# Designing a minibinder against a cysteine hydrolase

A cysteine lay on a helix at one end of the binding site, with a histidine and a phenylalanine close by. The target was a cysteine hydrolase, and most of the site was formed by its loops. The binder was a 74-residue protein with three helices. All structures and outcomes below are a structural model's predictions, plausible but not checked by experiment.

Target sequence: MLLSENALLVIDMQQGLFRGPTSPHSSDTVLLNIRLLIENARQAQVPVFFARHIGPDDSPFSEQSPLTQLIPELNVNAEQDIVFIKKYPSCFRDTELQLQLSLRGVKQLVIAGMKTEFCVDTTCRAAPEHGFRTVLISDAHTTMDNKYLSASEIIAHHNVTLAGPFVTLATAACWSFHSEK

Starting binder sequence: NKEERLLKALIEMFHLEFEAYAIEDDEEYKRLERKMNRLVKEIENEDDEEEVEELIEALKQVMEEVEELIEERQ

In silico complex, binder last:
Amino acid sequence: MLLSENALLVIDMQQGLFRGPTSPHSSDTVLLNIRLLIENARQAQVPVFFARHIGPDDSPFSEQSPLTQLIPELNVNAEQDIVFIKKYPSCFRDTELQLQLSLRGVKQLVIAGMKTEFCVDTTCRAAPEHGFRTVLISDAHTTMDNKYLSASEIIAHHNVTLAGPFVTLATAACWSFHSEK
Amino acid sequence: NKEERLLKALIEMFHLEFEAYAIEDDEEYKRLERKMNRLVKEIENEDDEEEVEELIEALKQVMEEVEELIEERQ
Repeated sequence: MLLSENALLVIDMQQGLFRGPTSPHSSDTVLLNIRLLIENARQAQVPVFFARHIGPDDSPFSEQSPLTQLIPELNVNAEQDIVFIKKYPSCFRDTELQLQLSLRGVKQLVIAGMKTEFCVDTTCRAAPEHGFRTVLISDAHTTMDNKYLSASEIIAHHNVTLAGPFVTLATAACWSFHSEK
Repeated sequence: NKEERLLKALIEMFHLEFEAYAIEDDEEYKRLERKMNRLVKEIENEDDEEEVEELIEALKQVMEEVEELIEERQ
């Protein structure tokens, strides 16, 4: 069990969400940034958490469904990384996340993944209320166009809106898990 | 082919689920959700191409009904 003031949380990077017929905005760049964060977290001995969103057990989005599996490019380390299941947009709702972060001494949660306006948004707002300093990696979350806005407008809007009251922002390239405090 | 067409429909269903959380307890939504889940199982177990096509079209129709229901409940 890694003890660290920081943890990386990667939200819902799953086959059915990330690798569908419609690619999320800037998907290759976002994936590269997420992989950079994961590698840097491992080098700094920072725990890496992966959220998997599932639907009802009797649906095609059950825990066993190929669609709900994490994409293989994340290179999850089964011995060190923590994968958990959620059924709601907040990564904290009805999950072990709070407990697992607390057991590791985590004080700051670094967030990446998808979708910007759903699970990323909800979790960014929830984490500070659970007592975590919260960092959103501004170029490591993504979504699709919706009826009203392009994906790029949604991403930019969320970075501006969430920054300050809920999170601080960093880019993947500039973020460091190695503290010089 | 069946696998590709079903996959596309399933991904649309998965994204539609994210739009429906506020009405997850609505009785009509639950009925439509159960119907979608049954249709998926029927498609998975059906080998006749004509029947698969009919089942996929039925599934798409139910997804449209869910979209309409979400709009009605706004």

At the start, the binder's first helix supplied most of the interface. Its Leu10 and Met13 rested on target Pro60, Ile11 lay against target Gly16, Gly20 and Pro21, and Phe14 sat among target Gly16, Leu17, Phe61 and Thr68. Farther along, His15 hydrogen-bonded to target Lys115, Phe18 reached the target's Cys119, His53 and Phe118, and Tyr21 also met His53. From the second helix, Asn37 and Val40 touched target Ser59 and Pro60, respectively. Each step was made on the best design so far and compared with it.

## 1. Leu10→Val/Asn37→Gln

The paired swaps Leu10→Val/Asn37→Gln left the design about as likely to bind, by the model. In the first helix, leucine had lain against target Pro60 and Leu67, whereas the shorter valine met Pro60 and Phe61. In the second, glutamine kept asparagine's contact with target Ser59.

Binder Leu7 and Ile11 picked up target Leu67, while binder Met13 lost Pro60. Neighbours may therefore have compensated for the smaller side chain, although the two swaps could not be judged separately. Neither was kept.

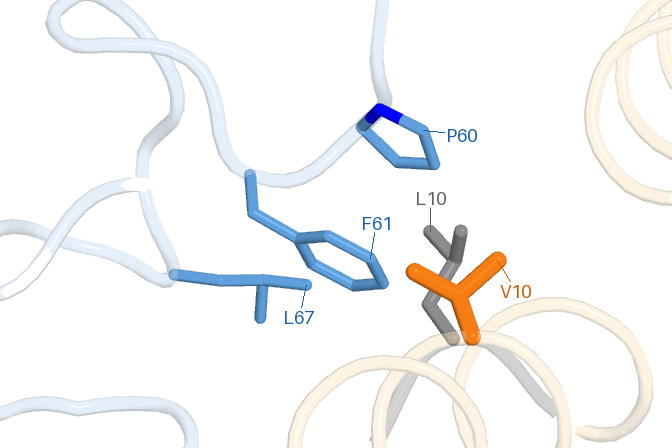
The Leu10→Val swap, with the old side chain in gray, the new one in orange, and target Pro60, Phe61 and Leu67 in blue. These views use one predicted model apiece and draw its polar contacts as dashes; the text counts only contacts that most of the models share.

## 2. Leu10→Tyr

With Leu10→Tyr, the model found the design less likely to bind. Tyrosine touched the same target residues as leucine, Pro60 and Leu67, so a change of partners did not explain the loss. A broad, rigid ring may have fitted this nonpolar patch less well than a branched aliphatic chain. Leucine stayed.

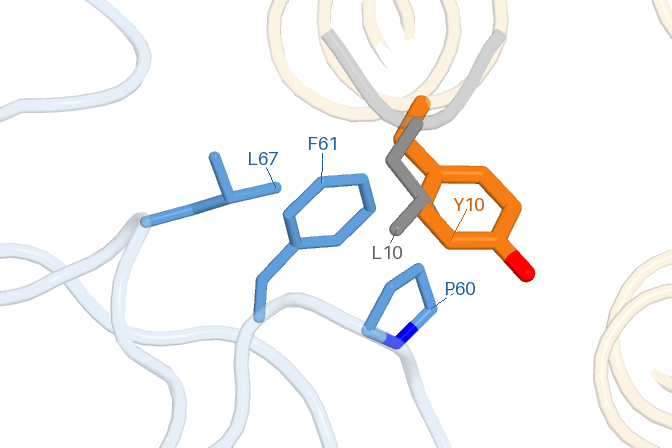
Leu10→Tyr is shown beside target Pro60, Phe61 and Leu67.

## 3. Leu10→Phe

Leu10→Phe also lowered the modelled likelihood of binding. The ring remained on target Pro60 but exchanged Leu67 for Phe61. Phenylalanine lacks tyrosine's hydroxyl, so the two results together pointed to the ring's size or shape as the difficulty. The starting sequence remained the best design so far.

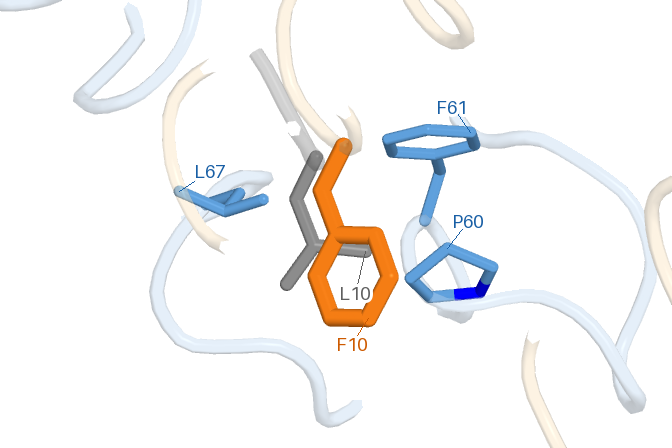
Target Pro60, Phe61 and Leu67 are drawn around the Leu10→Phe swap.

## 4. Asn37→Thr

After Asn37→Thr, the predicted chance of binding was essentially unchanged. Asparagine had rested on target Ser59 from the second helix, while threonine only grazed Asp58, Ser59 and Pro60. Loosening this contact had no clear cost, which suggested that it contributed little and agreed with the tolerance of glutamine in step 1. The swap was not carried forward.

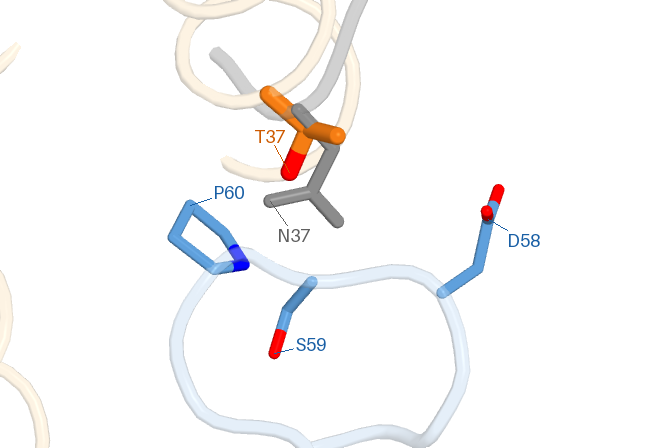
Asn37→Thr appears next to target Asp58, Ser59 and Pro60.

## 5. Lys41→His

Lys41→His made the design neither more nor less likely to bind, as far as the model could distinguish. At this second-helix position, neither the long, positive lysine nor the shorter, mostly neutral histidine stayed in contact with the target. There was probably little at the interface for the swap to alter, and Lys41 was retained.

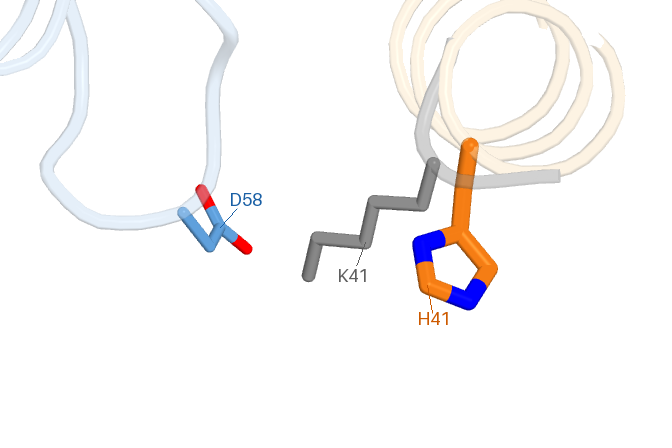
The Lys41→His swap is shown with target Asp58.

## 6. Tyr21→Met

Tyr21→Met made the design more likely to bind, by the model. Near the end of the first helix, tyrosine had lain against target His53, Tyr88 and Pro89, with hydrogen bonds to His53 and the backbone of Lys87. Methionine kept only the packing against His53 and Pro89. Elsewhere, binder His15 gained a hydrogen bond to the backbone of target Gly16.

Losing hydrogen bonds need not hurt, because polar groups must give up their bonds to water to form them. A flexible, nonpolar chain may have settled against the histidine and proline more easily than the ring did. This became the best design so far.

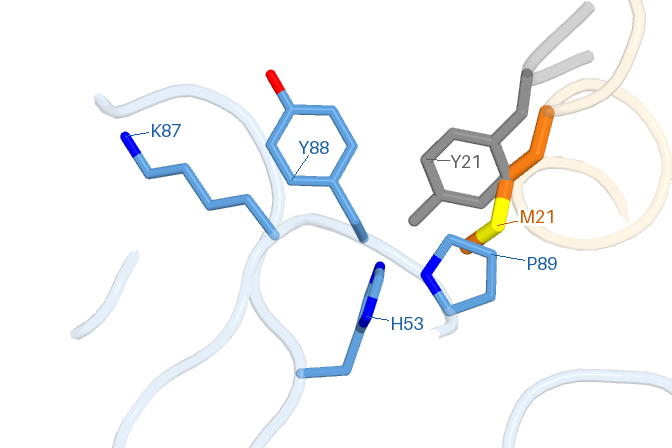
Tyr21→Met is drawn among target His53, Lys87, Tyr88 and Pro89.

## 7. Asn45→Ala/Val52→Ala

The double swap Asn45→Ala/Val52→Ala raised the predicted likelihood of binding. Position 45 lay in the binder's second helix and position 52 in its third, and neither had a lasting contact with the target before or after. The contacts thus offered no explanation.

Alanine favors a helix more than asparagine or valine does, so the binder's own fold may have benefited. Neither swap could be credited alone, and both were carried forward with Met21.

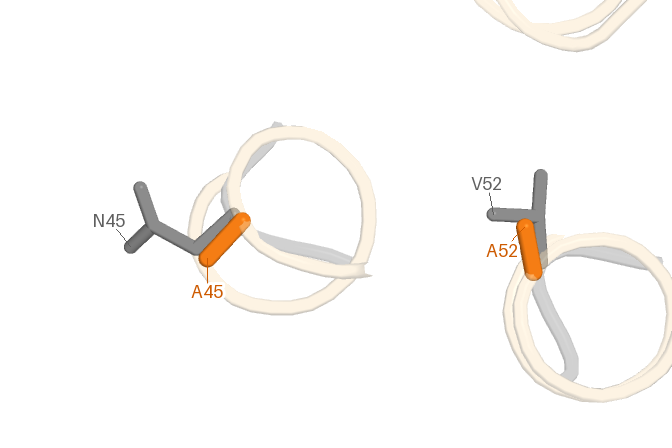
The binder swaps Asn45→Ala/Val52→Ala are shown, with no target residue near enough to draw.

## 8. Met21→Val

Met21→Val left the design less likely to bind, according to the model. Methionine had touched target His53 and Pro89, whereas valine touched Tyr88 and Pro89. Binder Glu24 gained a hydrogen bond to target Tyr88, and binder His15 gained packing against target Lys115 but lost a hydrogen bond to the backbone of target Leu17.

Valine was probably too short to reach His53, and its branching near the backbone suits a helix poorly. Methionine may have offered both the reach that valine lacked and the flexibility that tyrosine lacked. It stayed in place.

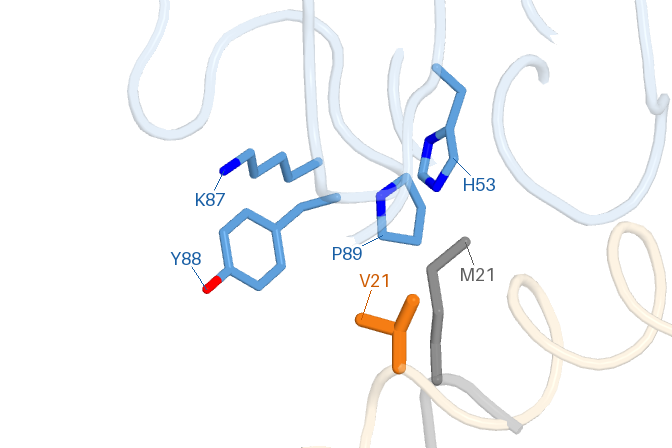
Met21→Val appears with target His53, Lys87, Tyr88 and Pro89.

## 9. Leu7→Tyr

Leu7→Tyr brought no appreciable change in the computed chance of binding. Early in the first helix, leucine had only brushed target Leu67, and tyrosine made fuller contact with it. The position evidently had room for a ring, but extra contact at this edge of the interface seemed to add little. The swap was set aside.

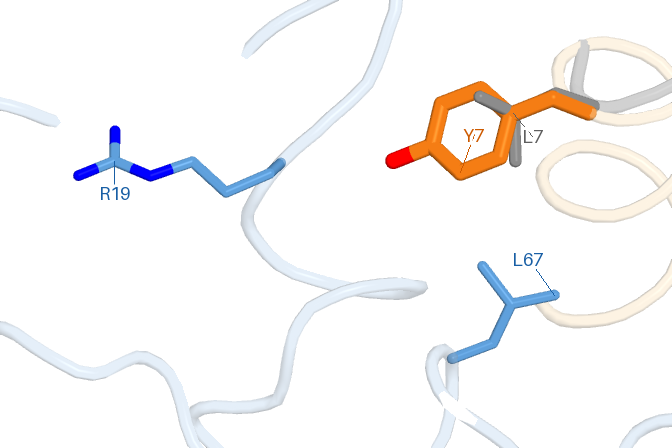
Target Arg19 and Leu67 are shown near the Leu7→Tyr swap.

## 10. Glu24→Arg

With Glu24→Arg, the design was far less likely to bind, by the model. Glutamate, in the loop after the first helix, had only skimmed target Tyr88. Arginine lay against that ring and hydrogen-bonded to the backbone of target Lys87, and binder Met21 also gained contact with Tyr88. However, binder His15 lost its bond to the backbone of target Leu17.

Reversing the charge put a positive group near target Lys87, which may have been unfavorable, and the disturbance at His15 may have added to the cost. New contacts were no guarantee of a better design, and Glu24 was retained.

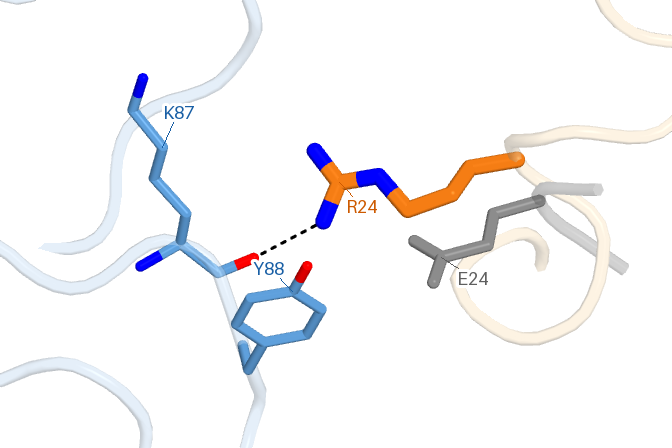
Glu24→Arg is drawn beside target Lys87 and Tyr88.

## 11. Glu19→Arg

Glu19→Arg reduced the modelled likelihood of binding. On the first helix, glutamate had made only glancing contact with target Phe118, while arginine rested against it. Binder His15 gained packing against target Lys115 but lost its hydrogen bonds to the backbone of target Gly16 and Leu17.

Arginine often pairs well with an aromatic ring. Here any such benefit may have been outweighed by the change around His15, or by added positive charge in the region of Lys115. The swap was dropped.

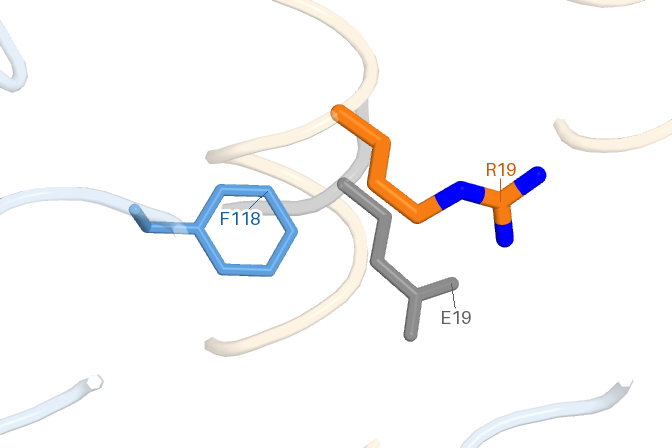
The Glu19→Arg swap appears with target Phe118.

## 12. Leu7→Asp

After Leu7→Asp, the model judged binding less likely. Leucine's light touch on target Leu67 disappeared, and aspartate found no stable partner, although binder Phe14 gained contact with Leu67.

Since tyrosine had been tolerated here, the trouble probably lay in placing a short, charged group near a nonpolar target residue. Aspartate is also a poor helix former. The best design so far kept Leu7.

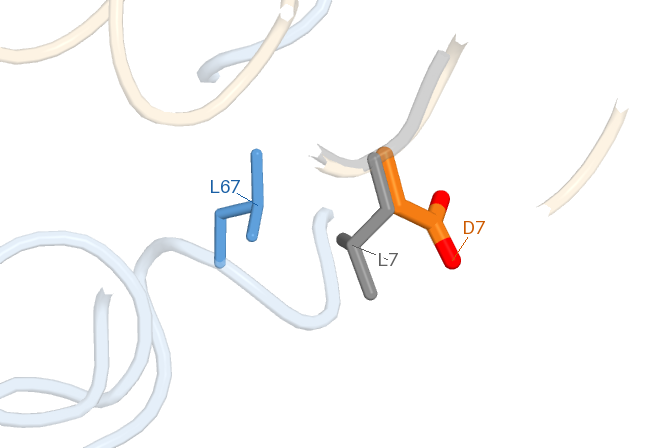
Leu7→Asp is shown alongside target Leu67.

## 13. Glu17→Met

Glu17→Met produced a design that was more likely to bind, by the model. On the first helix, glutamate had pressed against target Phe61, while methionine lightly touched His53, Gly55 and Phe61. Binder His15 lost its hydrogen bond to the backbone of target Gly16.

These lighter contacts did not themselves account for the gain. One plausible reading was that a carboxylate had been costly to shield from water beside a phenyl ring, and methionine removed that cost. Met17 joined the best design so far.

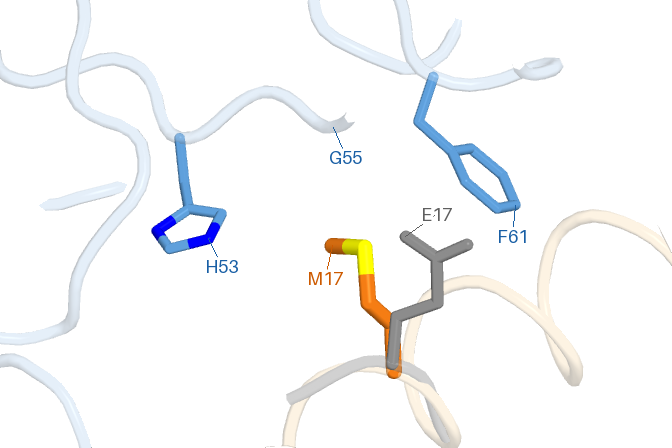
Target His53, Gly55 and Phe61 are drawn with the Glu17→Met swap.

## 14. Glu71→Ala

Glu71→Ala left the predicted likelihood of binding about where it was. From the third helix, glutamate had touched target Lys147 and formed a salt bridge with it, and alanine lost both interactions. Salt bridges exposed to water often contribute little, because each charge is already well solvated, and that may have applied here. The swap was not adopted.

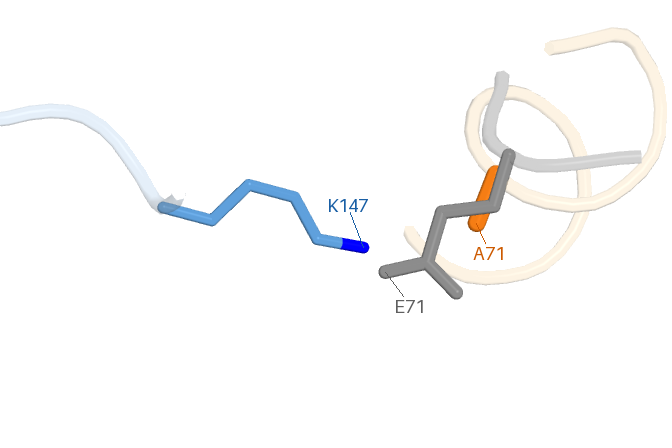
Glu71→Ala appears beside target Lys147.

## 15. Leu10→His

Leu10→His made binding far less likely in the model. Histidine kept leucine's contact with target Pro60 but lost Leu67, and binder Asn37 came away from target Ser59. Binder Ile11 and Met17 gained packing against target Leu67 and Phe61, respectively, and binder His15 regained its bond to the backbone of target Gly16, but these gains did not compensate.

Histidine probably combined the awkward ring shape of steps 2 and 3 with a polarity that this nonpolar patch could not satisfy. Leucine was kept.

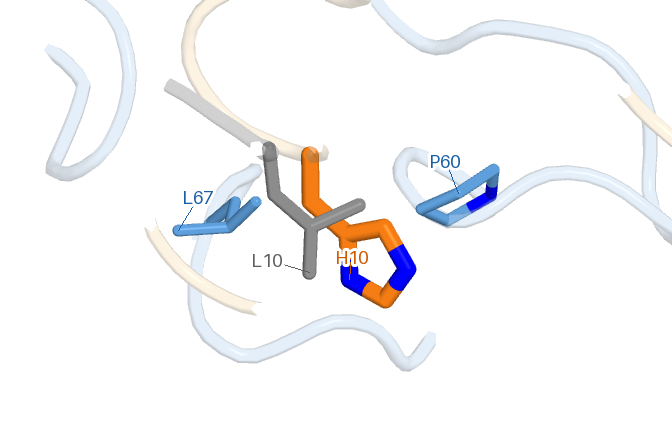
The Leu10→His swap is shown with target Pro60 and Leu67.

## The resulting design

The best design overall came from step 13 and carried Glu17→Met/Tyr21→Met/Asn45→Ala/Val52→Ala. By the model, it was far more likely to bind than the starting design, and its interface was predicted with confidence.

Final binder sequence: NKEERLLKALIEMFHLMFEAMAIEDDEEYKRLERKMNRLVKEIEAEDDEEEAEELIEALKQVMEEVEELIEERQ

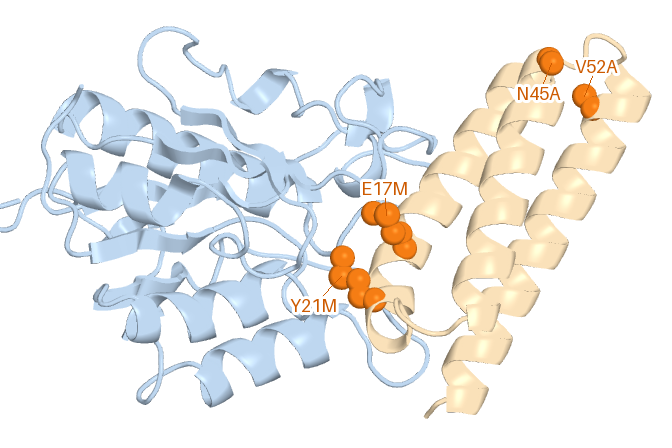
The whole final complex is shown with the target in pale blue, the binder in pale orange, and the side chains that differ from the start as orange spheres.

## What this target wants from a binder

The predictions favored a largely nonpolar face on the binder's first helix. Leu10 and Met13 covered target Pro60, Ile11 met target Gly20 and Pro21, and Phe14 and Phe18 shared target Leu17, with Phe18 extending to Cys119. Binder His15 added hydrogen bonds to target Lys115 and the Leu17 backbone, and every step that lost the latter fared worse, although this did not prove cause. Of these binder positions only 10 was varied, so the roles of the others rested on modelled contacts.

Among the binder positions tested, the model favored an aliphatic side chain at 10 and flexible, nonpolar methionine at 17 and 21. It also preferred the alanine pair at 45 and 52, away from the interface, and was indifferent to the swaps tried at 37, 41 and 71. The predictions argued against rings at 10, especially histidine, aspartate at 7, valine or tyrosine in place of Met21, and arginine in place of Glu19 or, more severely, Glu24.